Designing a minibinder against a DUF3168 domain-containing protein

A phenylalanine lies on an exposed strand of the target, a DUF3168 domain-containing protein from Paracoccaceae, with an isoleucine nearby and arginines around the edges of the site.

Target sequence: MKAALTALLLSDPDLQAQVGTRVNWSTPPAHAGGFPYLGLTLVSAPVAYTLDGEAEVQRSTVQLDAWAVTAAETEALRWEVRSLLSGFRGVVEGVFFRGAFVIGARDLDGRGLGDLGPLFGVSVDMSIRWSVV

Starting binder, 83 residues: SRRRNRRIQRRLERYGYIDIFEFMWDKGYLSVNEVELFIAAYAEVEGSDDAYEKLVELIKDKVDVEKFADIVEKALDEAEAEQ

Backbone model:
Amino acid sequence: MKAALTALLLSDPDLQAQVGTRVNWSTPPAHAGGFPYLGLTLVSAPVAYTLDGEAEVQRSTVQLDAWAVTAAETEALRWEVRSLLSGFRGVVEGVFFRGAFVIGARDLDGRGLGDLGPLFGVSVDMSIRWSVV
Amino acid sequence: SRRRNRRIQRRLERYGYIDIFEFMWDKGYLSVNEVELFIAAYAEVEGSDDAYEKLVELIKDKVDVEKFADIVEKALDEAEAEQ
């Protein structure tokens, strides 16, 4: 699911125009190769079981952190992420995204993270229903 | 009513709250924004003895509570019939 979500995000021309290839898992903004930057974290991926073993359909919670050097750029990145992912249904790299939902958002404290001033960050929480095809 | 709320809660706990909300979305009963609202609201109250009543309290200013209950019961009936 991680590689497929990365590919989905990088497939969007408007997102790519903002972050290029700067979409990384488990990488803090201090290690980003530039800004704007999109960092992803798998918060929860419980394994669902049936009586016959692991269920086909999985549900994951993913945190997407948008970082930029201005508040306007951070908001633009957040908007594009939401526009792309909210209600998404489709197959990407062998993963069927059955539904993706924005379930929360919060500002992040970027004070002391930038070379010439604060960074501006927003965290978006996604609930993603998916299966392997 | 409290009796209705307890009955709905038992059915939702048996089937799965998020599974029913997603089923309702699949059927076209909910917008994406409504699914997102309900999943987020359930995350705040999950595990409580009166989780459904608390969920309704969280969303009452954004949805018609009686219509929500009606649609949830309809979705539960349909989901159970499809199993």

The phenylalanine is target F101, and the isoleucine is I103. The binder's third helix initially lies against both, while its second helix touches F101 and offers acidic side chains to target R59, R89 and R129. Every structure here is computed, and every outcome is a prediction from a modeled interface score rather than a measurement. Mutations always refer to the binder, and each trial starts from, and is compared with, the best design so far.

1. What do I18Q and E36F do to the starting design? Predicted affinity falls sharply. Binder I18 rests on target R59, while binder E36 lies against target F101 and V102 and hydrogen-bonds to S86 and the V102 backbone. Phenylalanine cannot make those bonds, which may explain the loss, but the variant has no reliable placement in which to check.

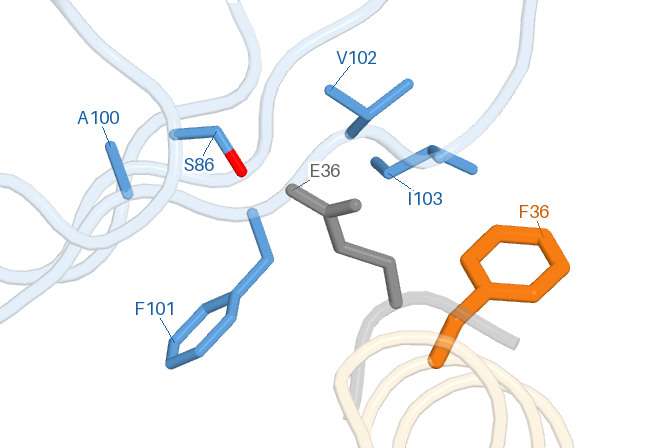
E36F is shown with the old side chain in gray, the new one in orange, and target residues including S86, F101 and V102 in blue. Throughout, dashed lines are the polar contacts of just the one model drawn; the description keeps to bonds found in a majority of the models.

2. How does the pair I18E and I39M fare? It is predicted to strengthen binding, and both mutations carry forward. Binder E18 keeps the contact with target R59, adding a salt bridge to it and a hydrogen bond to S127. Binder M39 touches target F101 but gives up I103. Meanwhile, binder D19 switches its salt bridge from R59 to R129, and binder E22 loses its bridge to R59. The rearranged charges may suit the arginines better, though neither mutation is tested alone.

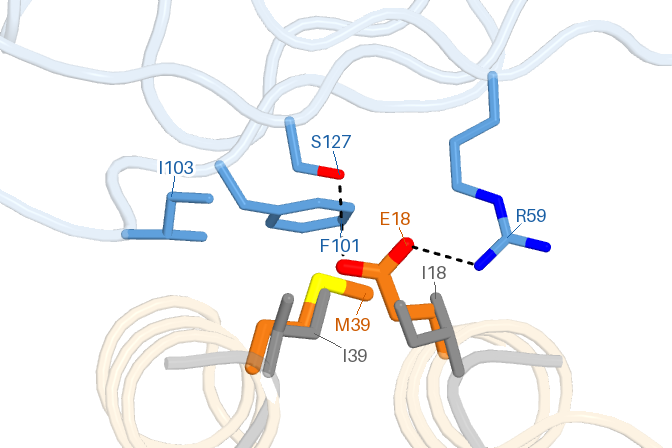
I39M and I18E appear with target R59, F101, I103 and S127.

3. What follows from V32Y and A43F? The variant is inferior by the score. Binder V32 touches target F101, whereas tyrosine also reaches S86 and G87, hydrogen-bonding to S86 and the backbones of G87 and A100. Binder A43 only grazes target I103, while phenylalanine settles against I103 and S127. These added contacts do not explain the decline.

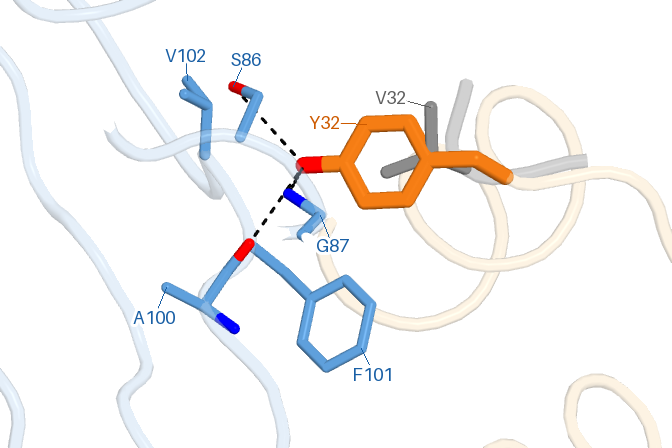
V32Y is drawn beside target S86, G87, A100 and F101.

4. Do E22W and A40S help or hurt? They are expected to help greatly, and both are kept. Binder E22 forms salt bridges with target R89 and R129, while tryptophan instead spreads across G99, F101, S127, I128 and R129. Binder S40 retains alanine's contact with target I103 and adds a hydrogen bond to the V102 backbone. Broad ring packing and the new bond plausibly outweigh the lost salt bridges, which include those from binder E18 to R59 and binder D26 to R89. Binder D19 also regains R59, and M39 reaches I103.

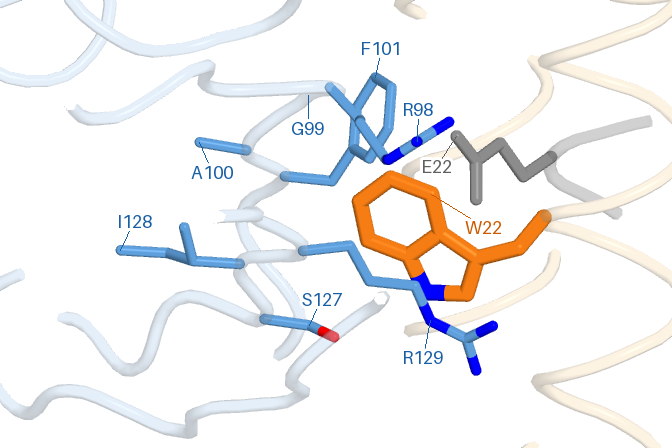
E22W is shown among target G99, F101, S127, I128 and R129.

5. Where do E18F and D19N lead? Predicted affinity drops steeply. Binder E18 now only brushes target I103 and R129, but binder D19 forms salt bridges with R59 and R129. Neutral asparagine would forfeit that attraction, a possible cause, although the variant's position on the target is uncertain.

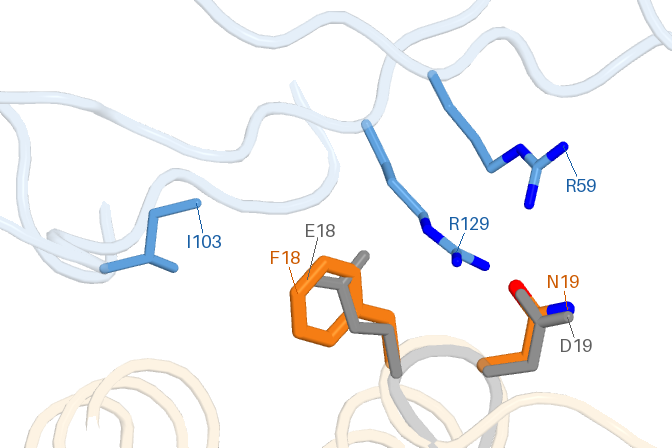
D19N and E18F are laid onto the earlier design's pose, near target R59, I103 and R129.

6. What about V35R with E36D? This pair is predicted to weaken binding severely, and no dependable complex emerges. Binder V35 sits against target F101, a nonpolar setting for a charged arginine. Aspartate keeps the charge of binder E36 but may be too short to reach its partners, now target R82, S86 and the V102 backbone. Either mutation could be responsible.

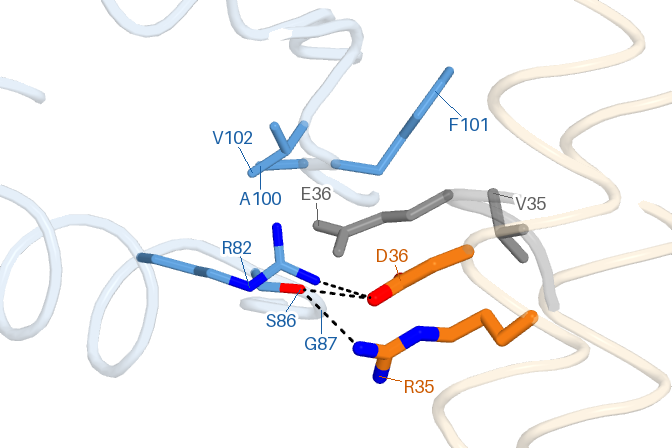
E36D and V35R appear with target R82, S86, F101 and V102.

7. How does the design respond to W22E and N33A? Its predicted affinity falls. Glutamate at binder position 22 contacts only target R129, forming a salt bridge in place of tryptophan's wide coverage. Alanine removes the hydrogen bond from binder N33 to target R82, and binder S40 loses its backbone bond. A restored bridge from binder D26 to target R89 apparently does not compensate.

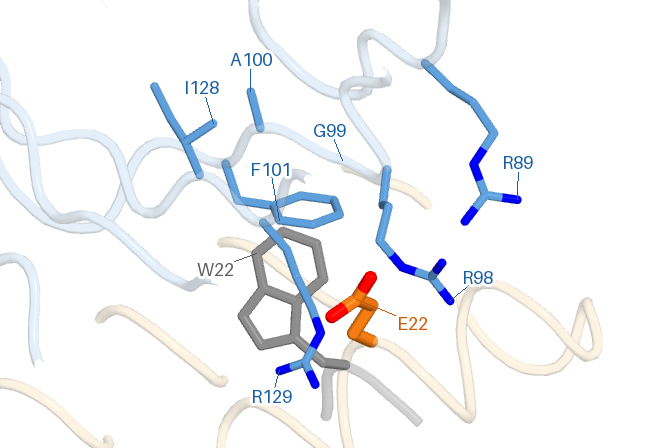
W22E is drawn with target R89, G99, F101 and R129.

8. Which way do E18L and D19E move the prediction? They are expected to hurt. Leucine at binder position 18 remains at the fringe of the interface, and binder E19 bridges target R59 and R129 just as aspartate does. Binder S40 loses its bond to the target V102 backbone, but the mutated positions themselves offer no clear explanation.

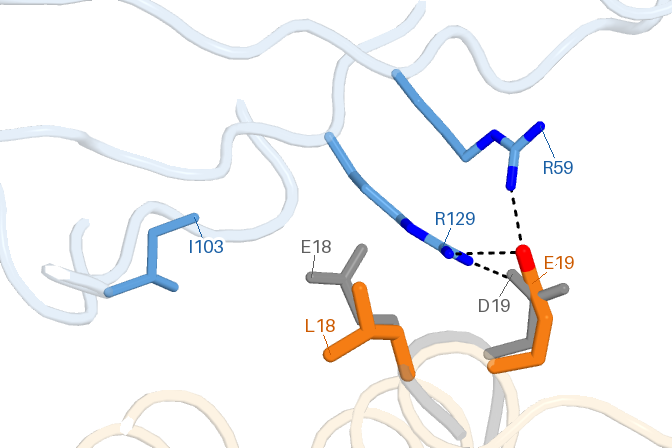
D19E and E18L are shown near target R59, I103 and R129.

9. What happens when E18I, W22A, E36K and S40T arrive together? The result is far inferior by the score, with no trustworthy placement. Binder E18 has little contact to lose, and threonine retains the hydroxyl of S40. Likelier causes are the removal of the W22 ring and the charge reversal at binder position 36, which would set lysine against target R82.

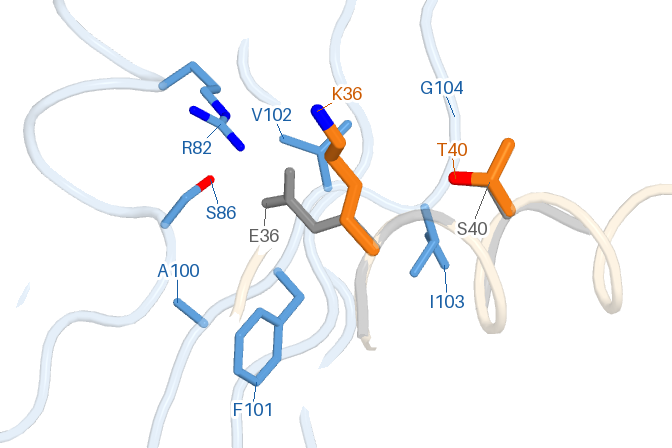
E36K and S40T are overlaid on the earlier design's pose, beside target R82, S86, V102 and I103.

10. How do E13R, W22E, S40A and S48A compare with the best design so far? They are predicted to diminish binding greatly. Binder positions 13 and 48 make no lasting target contact before or after. The other mutations undo trial 4, shrinking position 22's reach to target R129 and removing serine's bond to the V102 backbone, so they probably account for the fall.

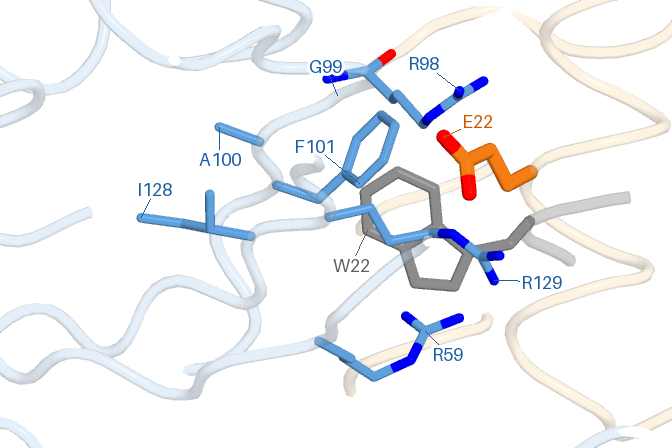
W22E appears among target R59, G99, F101 and R129.

11. What is the effect of V35I and S40Y? Predicted affinity falls a long way. Binder V35 touches target F101, and binder S40 lies close against the strand at V102 and I103. Larger side chains might crowd this fit, but the modeled complex is too uncertain to show it.

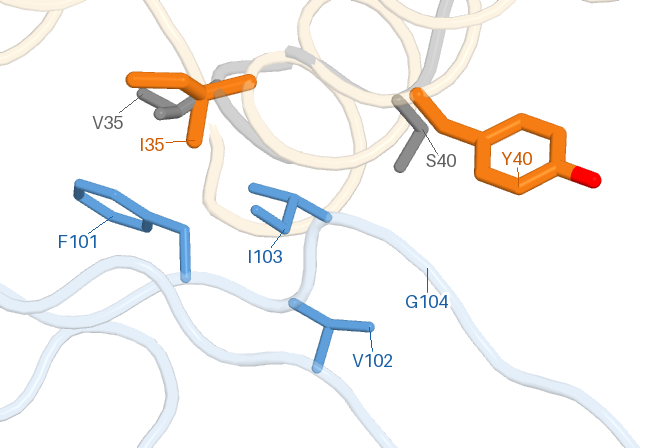
S40Y and V35I are drawn along target F101, V102, I103 and G104.

12. Are M39F and A43L a gain or a loss? They are expected to hurt considerably, and the binder cannot be placed with confidence. Flexible binder M39 fits against target F101 and I103, while A43 scarcely reaches I103. A rigid ring with a bulkier neighbor one helical turn away may fit that surface poorly.

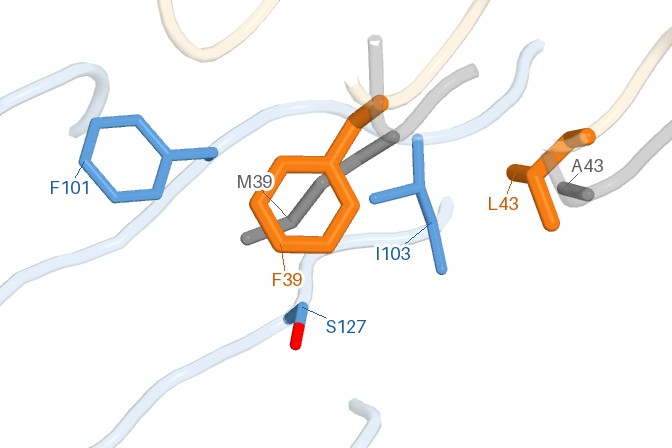
M39F and A43L are shown with target F101, I103 and S127.

13. What comes of E18A, D19I, E36M and M39V? Binding is predicted to weaken markedly. The variant has no credible pose, so only the old contacts guide the reading. Nonpolar replacements cannot preserve the salt bridges from binder D19 to target R59 and R129, or the polar bonds of binder E36. Valine also shortens position 39's reach toward target F101 and I103.

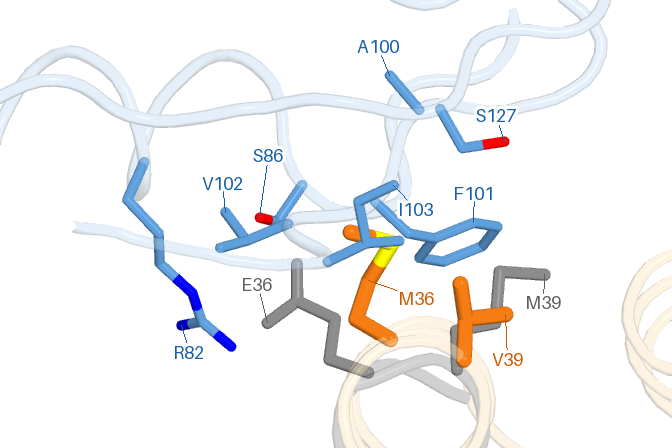
E36M and M39V are placed on the earlier design's pose, with target R82, S86, F101 and I103.

14. How does W22E fare alongside M39I? The combination is far inferior by the score. Isoleucine touches target F101 and I103 as methionine does, but glutamate again contacts only R129, and binder S40 loses its backbone bond. Lost ring packing is a reasonable suspect, though the larger fall than in trial 7 suggests that the accompanying mutation matters too.

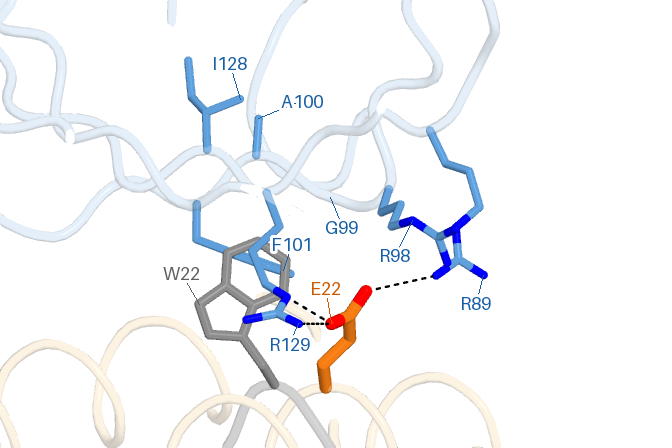
W22E is pictured beside target R89, F101, I128 and R129.

15. What do W25E and M39G bring? They bring a large drop in predicted affinity and leave the binding arrangement unresolved. Binder W25 covers target G87 and F101 and hydrogen-bonds to the R98 backbone, while binder M39 meets F101 and I103. A charged side chain and a glycine would probably strip much of that cover, and glycine can also destabilize a helix.

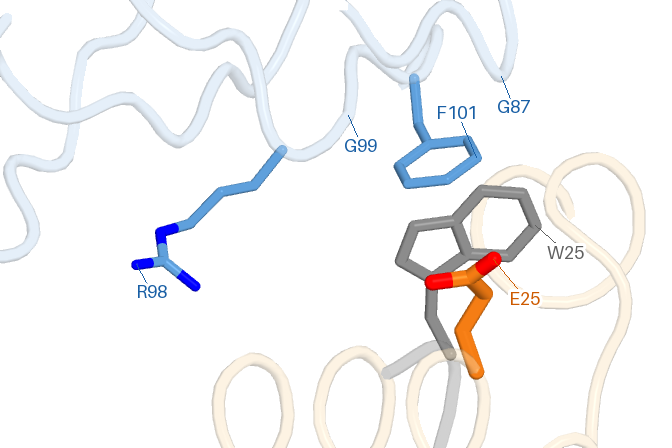
W25E is superimposed on the earlier design's pose, near target G87, R98, G99 and F101.

16. What changes with S40W and A43M? The pair is predicted to diminish binding. Despite its size, tryptophan finds no consistent target contact, giving up serine's hydrogen bond to the V102 backbone and its packing against I103. Methionine only skims target I103, as alanine does, so the added bulk seems to offer nothing in return.

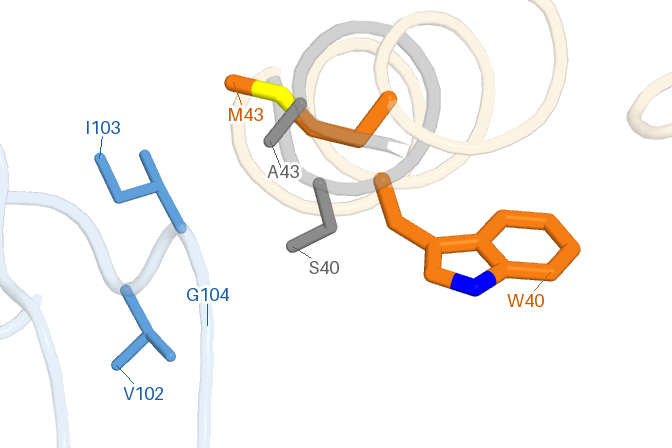
S40W and A43M appear with target V102, I103 and G104.

17. How do E18W, Y29L, L55I and V72S turn out? Predicted affinity rises, and all four carry forward. Where binder E18 hardly meets the target, tryptophan lies against R59 and I103. Binder D26 also gains a salt bridge to target R129. The other mutated positions have no persistent target contact, so the new ring is the likeliest contributor, although effects on the binder's fold cannot be excluded.

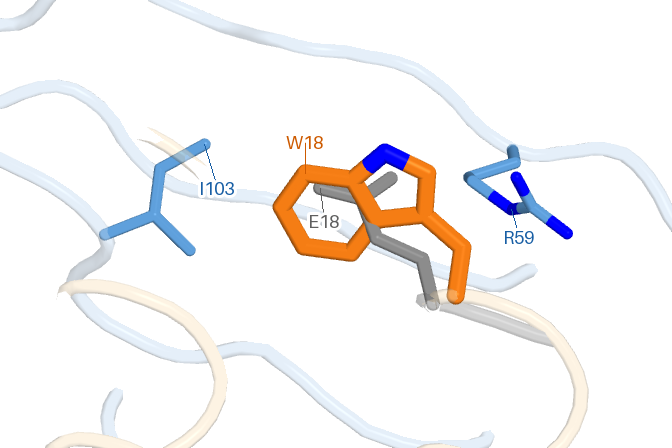
E18W is drawn with target R59 and I103.

18. What results from D26Y and L30I? The variant is superior by the score and becomes the best design so far. Binder position 26 trades its salt bridge with target R129 for tyrosine packing against R89, while position 30 makes no stable contact. Binder W25 gains target R89 and G99. Binder W22 gains a hydrogen bond to the R98 backbone as it leaves G99, S127 and I128. Aromatic rings can lie favorably along arginine, which may underlie the gain.

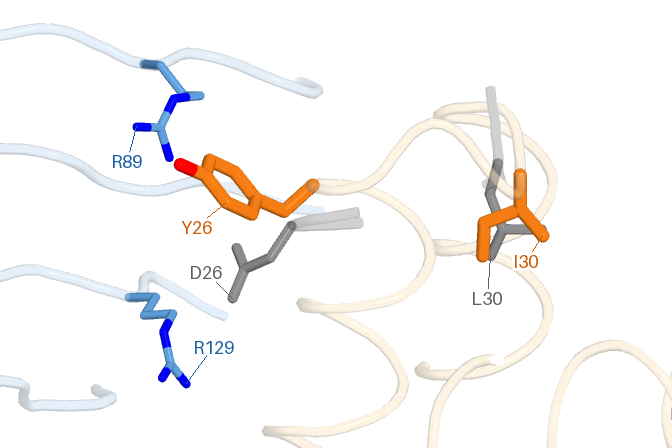
D26Y and L30I are shown with target R89 and R129.

19. Where do W18I and W22E take the design? They are predicted to weaken binding substantially. Isoleucine keeps target R59 but loses I103. Glutamate still touches target F101 and R129 and forms salt bridges with R59 and R129, but lacks the bond to the R98 backbone. Even with charged partners available, these starting residues seem a poor substitute for the pair of rings.

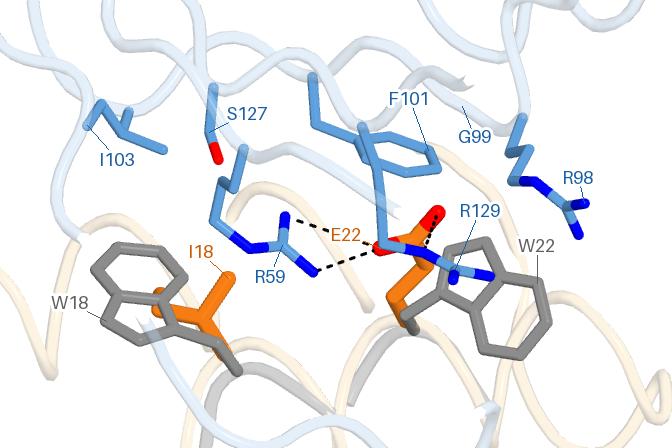
W22E and W18I appear among target R59, R98, F101, I103 and R129.

The best design overall comes from trial 18. It carries I18W, E22W, D26Y, Y29L, L30I, I39M, A40S, L55I and V72S, has a confidently modeled interface, and is predicted to bind far more strongly than the start.

Final sequence: SRRRNRRIQRRLERYGYWDIFWFMWYKGLISVNEVELFMSAYAEVEGSDDAYEKIVELIKDKVDVEKFADISEKALDEAEAEQ

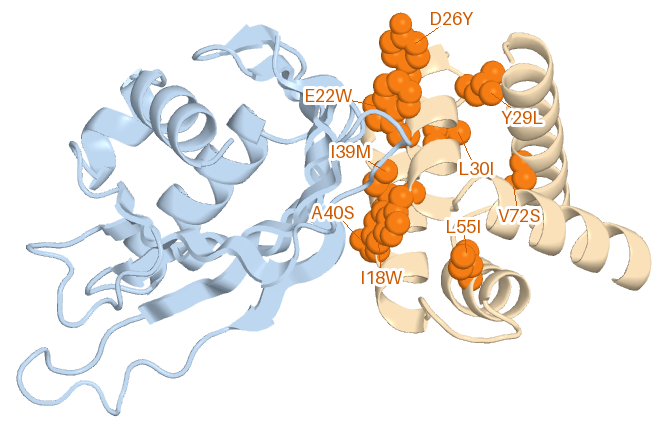
The whole final complex shows the target in pale blue and the binder in pale orange, with side chains that differ from the start as orange spheres.

The predictions favor a binder that surrounds target F101 with nonpolar surface, here from binder W22, W25, V32, V35 and M39. They also favor aromatic rings against the bordering arginines, with binder W18 at target R59, W22 at R129 and Y26 at R89. Tryptophan at position 22 has repeated support, since every variant that removes it is inferior by the score. Because mutations always come in groups, however, each single-position preference remains an inference.

Polar side chains appear most useful where they have specific partners. The favored design keeps an aspartate at binder position 19 for target R129, a glutamate at 36 for R82, S86 and the V102 backbone, and a small serine at 40, which in the final model hydrogen-bonds to the I103 backbone.

The predictions discourage exchanging the interface tryptophans for acids or smaller residues, neutralizing binder D19, replacing E36, or enlarging positions 35, 40 and 43. Extra contacts and salt bridges do not by themselves ensure higher predicted affinity. What the models favor is broad aromatic packing from the second helix, with a compact third helix fitted against the target's strand.